# Design review: a minibinder against a peptidyl-prolyl isomerase

The target was a peptidyl-prolyl cis-trans isomerase from Candidatus Woesearchaeota.

Target sequence: MKSHKHDKHDEERRCDNKSRPNPAKIAKGSHVAISYVGTLDGGEVFDRTEEKNPLMFTLGQGELLPAFEEALIGMKLDEEKDIHIEPKDAYGERNNTLVQEVPRNLLEGKVALEKGKKIMFSTPKGHAYAEILDFSTDSVKLDFNHPLAGKPLNFHVKVLEIS

Starting binder: GFTVIFLGDDDDDDDEEAVHAAIQELINEFEEEYRGSIVRFSITKDDDGNYEIRLNTPLRQSRFVAEVDSDAEVTYDEDFKRFRLRLLQ

This is the structural model for those sequences.
């Protein structure tokens, strides 16, 4: 039975007191620490926390993927969960118009032309990421898609702190 | 790792070679420190020639991590300095 209250009130400044969420469950406004491993359907890891460095954030402020944040609501301290996110709720589907050929001389002398080479173009107005898919004597085929585009994401997450 | 290619009109493209090299080294450093994650970066140049570097991971985007000034001097975000120190252990 919870004490009739008090750290300063009863449990409760409560009932309807929405200024303090129940610290046993994650809700919007909770300060949360988690650990996680993110994998693709084939098991390849694409993102993870380091053991000594949990991810700390406030839920509901848009810091993380929205579908991931929604899946954490209601979880308890020490709880673990598998979360599956389809591309539409992650990085979307691949877009073939983002596969473009550019003149070879744009890259000549600046990067070794190798299939799979990653490039970031930086201009005063912005930046774009590409991967070399192929090249010829005249051109280089670049993929400007996010590397996770078209891929479902699987996370195993553990709640380490709720406050 | 990423090779950064700077394009377009800077105030003086040829004179920024040291700044661009510092940014390339910083990108290499962050990729190594985040080797368990697919990372990407947002690079923004202000009117003073300073570059602000932000880190993007699949779950969390747009975290400020460093600034590179026109003299190619790097200033790291305070929280990111502490993260790097833990990784070097």
């Amino acid at each position: 039975m919870k004490s009739h209250k008090h750290d300063k009130h009863d449990e409760e400044r409560r009932c309807d007191n929405k200024s303090r969420p129940n610290p046993a469950k994650i809700a919007k406004g909770s300060h949360v620490a988690i650990s996680y491993v993110g994998t693709l359907d084939g098991g390849e890891v694409f993102d993870r926390t380091e053991e000594k460095n949990p991810l700390m954030f406030t839920l509901g402020q848009g810091e993380l993927l929205p579908a991931f944040e929604e899946a954490l609501i209601g979880m308890k301290l020490d709880e673990e969960k598998d979360i599956h996110i389809e591309p539409k709720d992650a990085y979307g589907e691949r877009n073939n118009t983002l596969v473009q050929e550019v003149p070879r001389n744009l890259l000549e002398g600046k990067v070794a032309l190798e299939k799979g080479k990653k490039i970031m173009f930086s201009t005063p107005k912005g930046h774009a990421y590409a991967e070399i898919l192929d090249f010829s004597t005249d051109s280089v085929k670049l993929d400007f898609n996010h590397p996770l585009a078209g891929k479902p994401l699987n996370f195993h997450v553990k709640v380490l702190e709720i406050s | 790792g990423f090779t950064v290619i700077f394009l377009g009109d800077d105030d003086d493209d040829d004179d920024e070679e040291a700044v661009h090299a510092a940014i390339q080294e910083l990108i290499n450093e962050f990729e190594e420190e985040y080797r368990g994650s697919i990372v990407r970066f947002s690079i923004t140049k202000d009117d003073d020639g300073n570059y602000e570097i932000r880190l993007n991971t699949p779950l969390r985007q747009s975290r400020f991590v460093a600034e590179v000034d026109s003299d190619a001097e790097v200033t790291y975000d305070e929280d990111f300095k502490r993260f790097r120190l833990r990784l070097l252990q």

All structures and outcomes described here were predicted by computer, and none was measured in an experiment.

## The hydrophobic pocket and the first strand

Candidate 1 took the starting binder as its parent, the best design so far, and put valine in place of Ile5, glutamate in place of Asp9 and lysine in place of Leu59. Ile5 had rested on target Lys110, Ile119 and Phe121, and Asp9 had grazed target Pro124. Leu59 had occupied a pocket formed by target Tyr36, Leu64, Leu65, Phe68 and Phe155. The candidate scored far below the parent and could not be placed reliably on the target. Burying a charge in that oily pocket was a likely cost, though no change was tested alone.

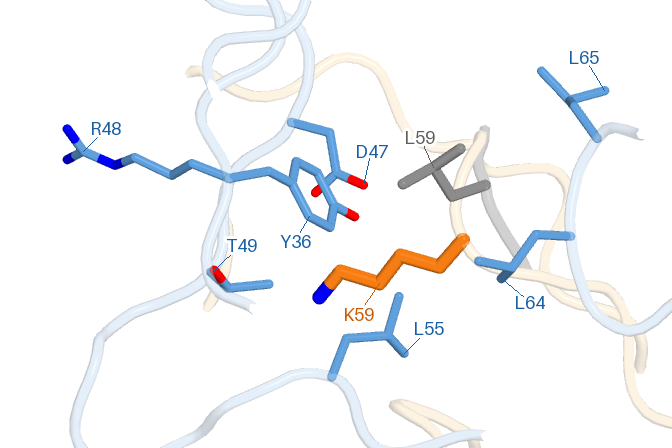
Lysine in place of binder Leu59 near target Tyr36, Leu64 and Leu65, with the old side chain gray, the new one orange and target residues blue. Dashes in these pictures mark polar contacts in a single prediction; the description keeps to bonds found in a majority of the models.

Candidate 2 had phenylalanine in place of Leu7, glutamate in place of Ile43 and tyrosine in place of Arg60. Leu7, just past the first strand, had touched target Leu106, Phe121 and Thr123, Ile43 had met target Met120, and Arg60 had formed a salt bridge with target Glu63. It scored far below the parent, with no dependable binding arrangement. Removing the bridging charge or setting an acid against methionine could each have contributed.

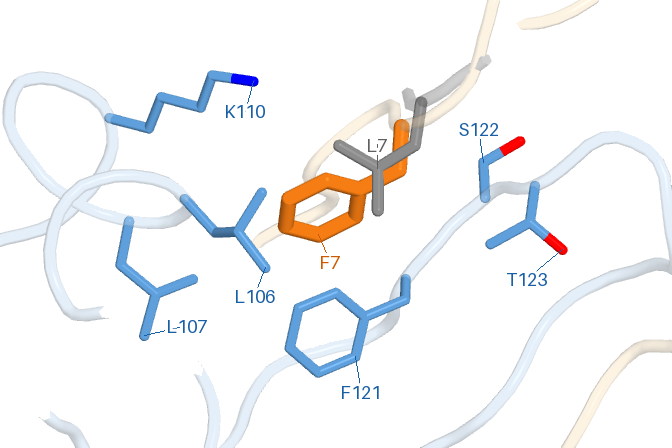
Phenylalanine in place of binder Leu7, near target Leu106, Phe121 and Thr123.

Candidate 3 combined lysine in place of Leu7, isoleucine in place of Arg40 and phenylalanine in place of the pocket residue Leu59. Arg40, on the second strand, had lain against target Tyr129, His146 and Pro147. The result scored far below the parent. Its placement was too uncertain to reveal a cause, though a rigid ring may have suited the pocket less well than leucine.

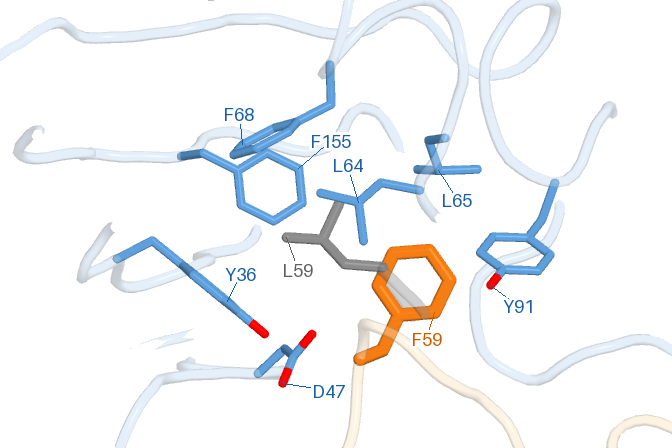
Phenylalanine in place of binder Leu59, laid onto the parent's pose among target Tyr36, Phe68 and Phe155.

Candidate 4 carried alanine in place of Ser37, glutamine in place of Arg40 and proline in place of Gln61. The loop residues Ser37 and Gln61 had hydrogen-bonded to target Asp47 and Tyr91, respectively. This set scored far below the parent. Alanine still touched target Asp47, glutamine kept only target Tyr129, and proline merely brushed target Glu63. The lost hydrogen bonds were a plausible cause, perhaps compounded by proline constraining the pocket loop.

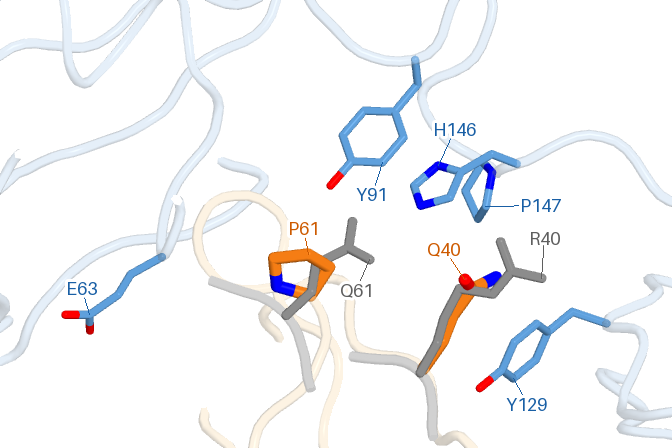
Glutamine in place of binder Arg40 and proline in place of Gln61, with target Glu63, Tyr91 and Tyr129.

Candidate 5 paired phenylalanine in place of Leu7 with leucine in place of Phe41, whose backbone had hydrogen-bonded to target Tyr129. It scored far below the parent and gave no trustworthy complex. A ring at position 7 may have fitted poorly beside target Phe121, but there were no contacts to confirm this.

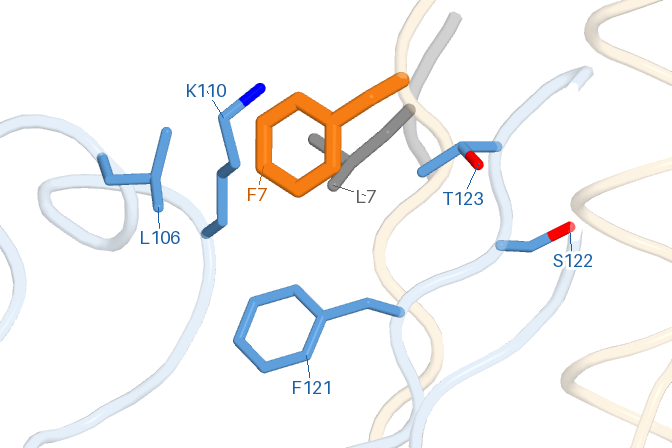
Phenylalanine in place of binder Leu7, beside target Phe121, Ser122 and Thr123.

In candidate 6, valine stood in place of Ile5 and lysine in place of Pro58, a loop residue that had nestled against target Phe46, Asp47 and Leu148. The pair scored far below the parent, and the binder's position was unresolved. Valine might have left a gap, or flexible, charged lysine might have unsettled the loop leading into the pocket.

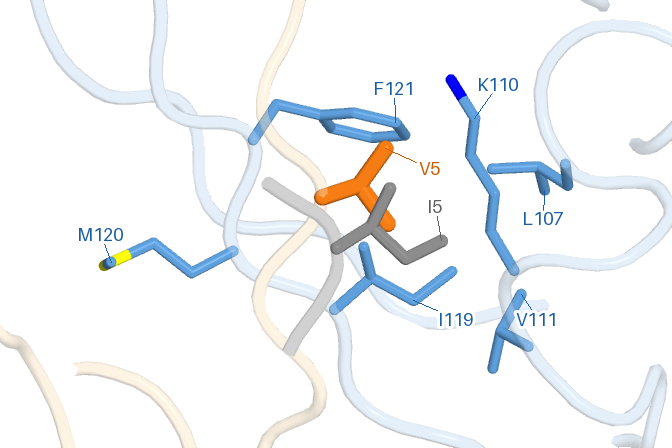
Valine in place of binder Ile5, near target Lys110, Ile119 and Phe121.

## The loop beside target Asp47 and the interface rim

Candidate 7 introduced histidine in place of Gly36 and threonine in place of Asp77. Gly36 had only skimmed target residues Val45 to Arg48, and Asp77 had made no lasting contact. It scored above the parent, and both changes were carried forward. His36 formed a backbone-to-backbone hydrogen bond with target Asp47 and leaned on target Arg48. Elsewhere, binder Gly1, Leu87 and Gln89 gained contacts with target Lys117, Asn53 and Lys52, respectively. Thr77 found no steady partner, so position 36 seemed the likelier contributor, though it was not isolated.

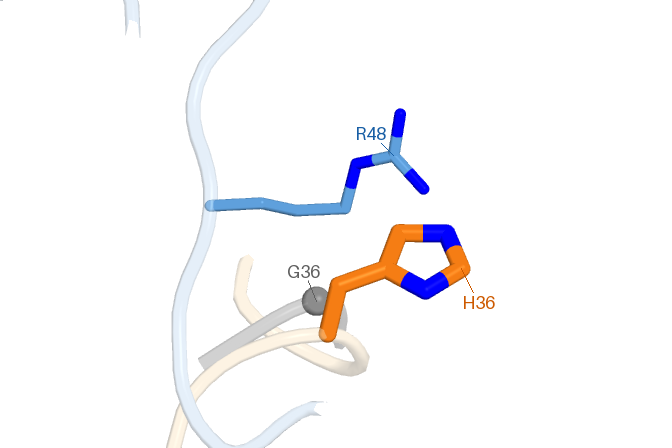
Histidine in place of binder Gly36, beside target Arg48.

Candidate 8 placed glutamate in place of Phe6, tyrosine in place of Asp10 and aspartate in place of Gln89. Phe6 had covered target Ser122, Asp10 had lacked a steady partner, and Gln89 had bonded to target Lys52. It scored below the new parent. Glu6 hardly reached the serine, neither Tyr10 nor Asp89 held a contact, and binder Gly1 and Thr3 lost their bonds to target Lys117. A loosened first strand may have explained the drop.

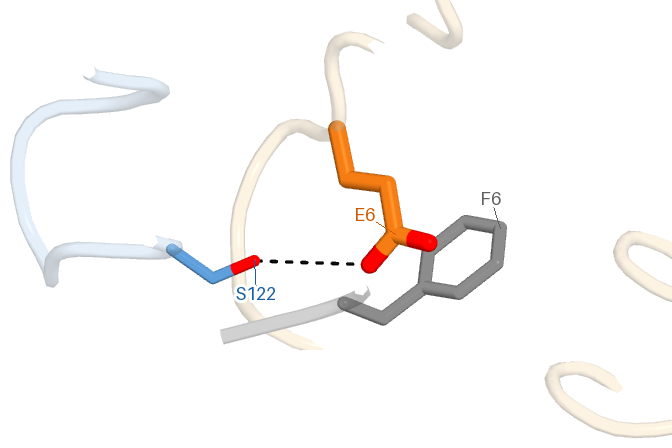
Glutamate in place of binder Phe6 near target Ser122, with the old binder laid onto the new pose.

## The pocket loop and its neighbors

Candidate 9 used asparagine in place of Leu7, which had lain on target Phe121, and isoleucine in place of Leu59 in the pocket. It scored about level with the parent, which was retained. Asn7 lost most of its packing but kept the backbone bond to target Ser122. Ile59 still reached target Tyr36, Phe68 and Phe155 and bonded to the backbone of target Leu65. Those surviving contacts apparently sufficed.

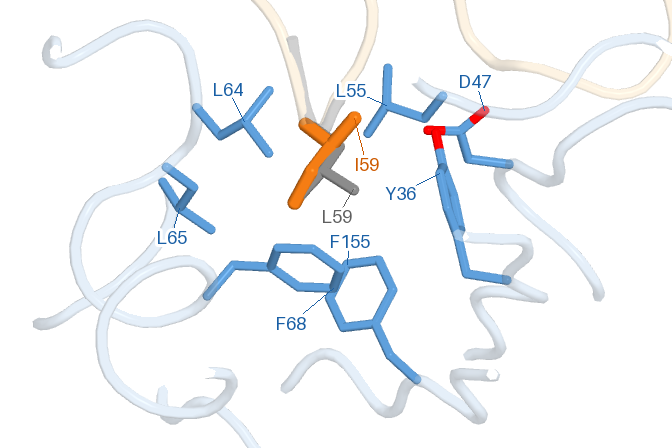
Isoleucine in place of binder Leu59, among target Tyr36, Leu65, Phe68 and Phe155.

Candidate 10 had serine in place of Thr3, phenylalanine in place of Leu59 and lysine in place of Arg60. Thr3 had touched target Val111 and bonded to target Lys117. Besides its salt bridge, Arg60 had lain along target Leu55 and Leu64 and bonded to the backbone of target Met56. The candidate scored below the parent. Ser3 preserved threonine's contacts, but Phe59 lost the backbone bond to target Leu65, and Lys60 kept only the salt bridge. The ring may have displaced the loop, and lysine lacked arginine's broad, flat hydrogen-bonding group.

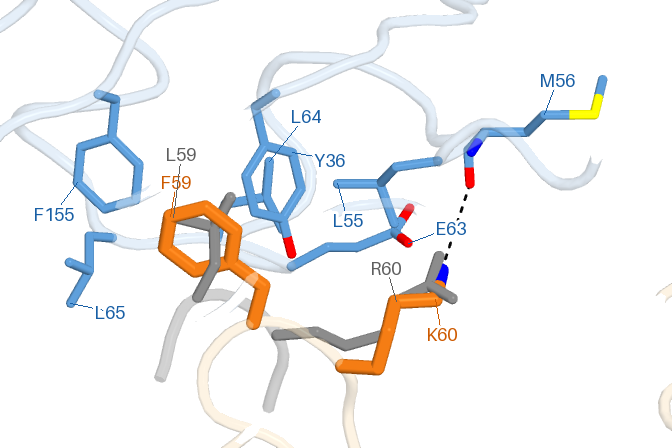
Phenylalanine in place of binder Leu59 and lysine in place of Arg60, with target Tyr36, Met56, Glu63 and Leu65.

## The strands and the flanking helix

Candidate 11 brought valine in place of Thr3, valine in place of Ile38 and histidine in place of Arg86. Ile38 had sat against target Phe46, Pro147 and Leu148, and Arg86, on the second helix, had bonded to target Asn53. Scoring roughly even with the parent, it was not adopted. Val38 kept isoleucine's contacts, while Val3 retained its backbone pairing but lost the bond to target Lys117. His86 disengaged, suggesting that these outlying polar contacts were dispensable here.

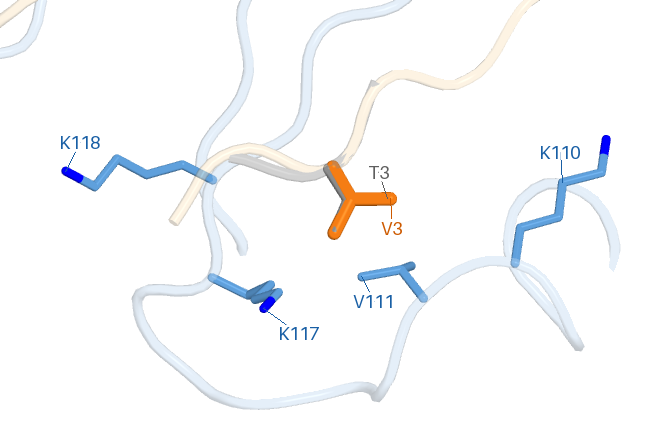
Valine in place of binder Thr3, near target Val111, Lys117 and Lys118.

Candidate 12 set tyrosine in place of Arg40 and leucine in place of Phe41, both of which had contacted target Tyr129. It scored about the same as the parent, which stayed. Tyr40 settled on target Met120, which Leu41 only grazed and binder Ile43 no longer touched, while binder Ser42 picked up target His127. Gains and losses may have balanced. The tolerance of Leu41 also cast suspicion on Phe7 in candidate 5.

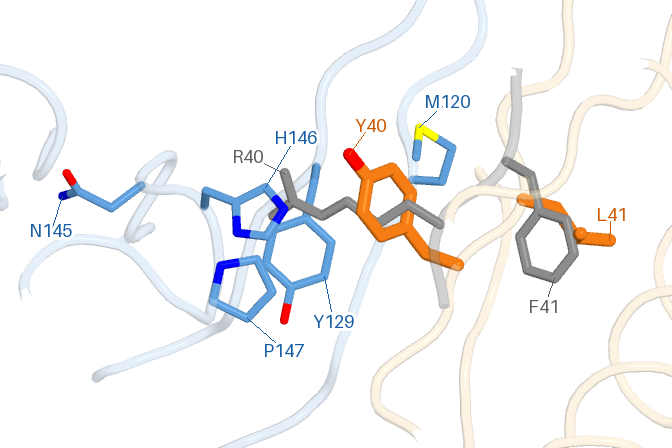
Tyrosine in place of binder Arg40 and leucine in place of Phe41, with target Met120, Tyr129 and His146.

Candidate 13 had asparagine in place of Phe2 and aspartate in place of His36. Phe2 had rested on target Lys118, Ile119 and Tyr129, and His36 on target Arg48. It scored on a par with the parent and was set aside. Asn2 lost only target Ile119, and Asp36 kept both the packing and the backbone bond to target Asp47. Position 36 therefore seemed not to need histidine's ring.

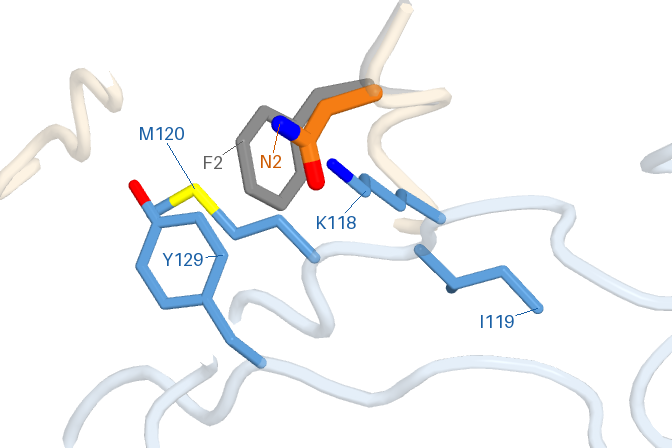
Asparagine in place of binder Phe2, near target Lys118, Ile119 and Tyr129.

Candidate 14 combined leucine in place of Phe2, lysine in place of Asn56 and tyrosine in place of Phe83. Asn56, on the third strand, had made no consistent contact, while Phe83, on the second helix, had touched target Asn53. This combination scored above the parent and replaced it. Leu2 added target Met120 to phenylalanine's partners, Lys56 hydrogen-bonded to target Tyr91, and Tyr83 to target Asn53. Binder His36 and Arg40 also gained bonds to target Arg48 and His146, respectively. Leucine's flexibility, lysine's reach and tyrosine's hydroxyl could each have helped.

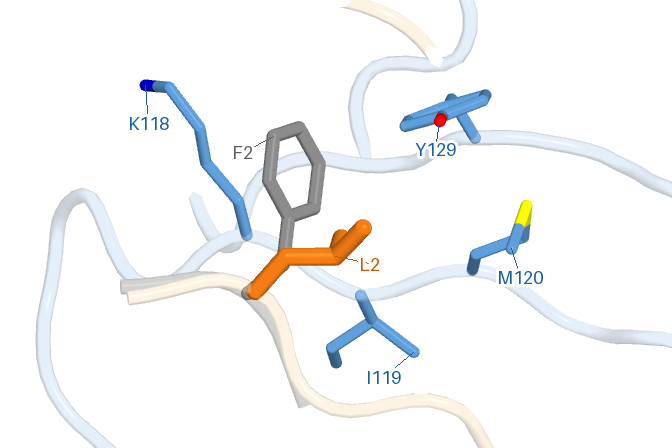
Leucine in place of binder Phe2, among target Lys118, Ile119, Met120 and Tyr129.

Candidate 15 carried serine in place of Gly8, threonine in place of Arg40 and alanine in place of Leu87. Gly8 had brushed target Pro124, Arg40 had engaged target Tyr129 and His146, and Leu87 had touched target Asn53. It scored about level with the parent and was not kept. Ser8 and Ala87 behaved like their predecessors. Thr40 traded the bond to target His146 for packing against target Pro147, possibly an even exchange.

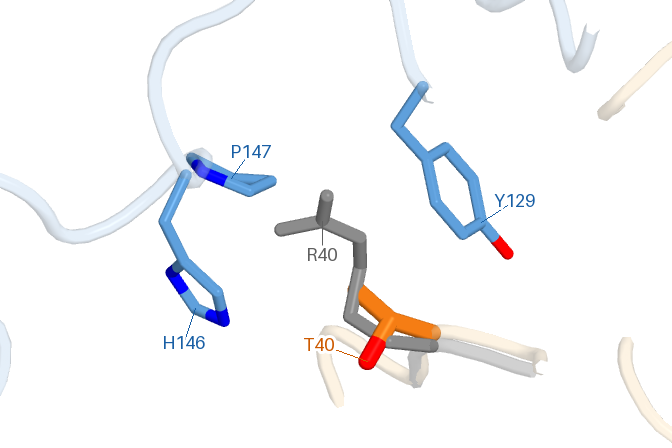
Threonine in place of binder Arg40, near target Tyr129, His146 and Pro147.

## The whole interface

Candidate 14 was the best design and scored far above the start, with a confidently predicted interface. Its accumulated changes were Leu2, His36, Lys56, Thr77 and Tyr83.

Final binder: GLTVIFLGDDDDDDDEEAVHAAIQELINEFEEEYRHSIVRFSITKDDDGNYEIRLKTPLRQSRFVAEVDSDAEVTYTEDFKRYRLRLLQ

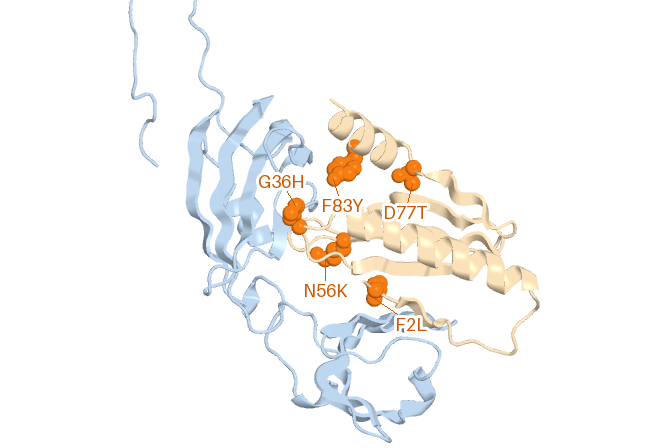
The final complex, with the target pale blue, the binder pale orange and side chains that differ from the start as orange spheres.

The predictions favored leucine or isoleucine at binder position 59, seated in the hydrophobic pocket between binder Pro58 and Arg60. They also favored a first strand paired with the backbone of target Lys118, Met120 and Ser122, with hydrophobic Ile5 and Phe6 on the binder side. A further anchor came from binder positions 36 to 38: histidine or aspartate, then serine, then isoleucine or valine, against target Phe46 to Arg48. Binder Leu2, Lys56 and Tyr83 were favored as a group, while positions 3 and 40 accepted some variety.

The predictions disfavored designs with lysine or phenylalanine at binder positions 7 or 59, valine at 5, glutamate at 6 or 43, or replacements for Ser37, Pro58, Arg60 or Gln61. Each of those changes came with others, so their individual costs remained inferences.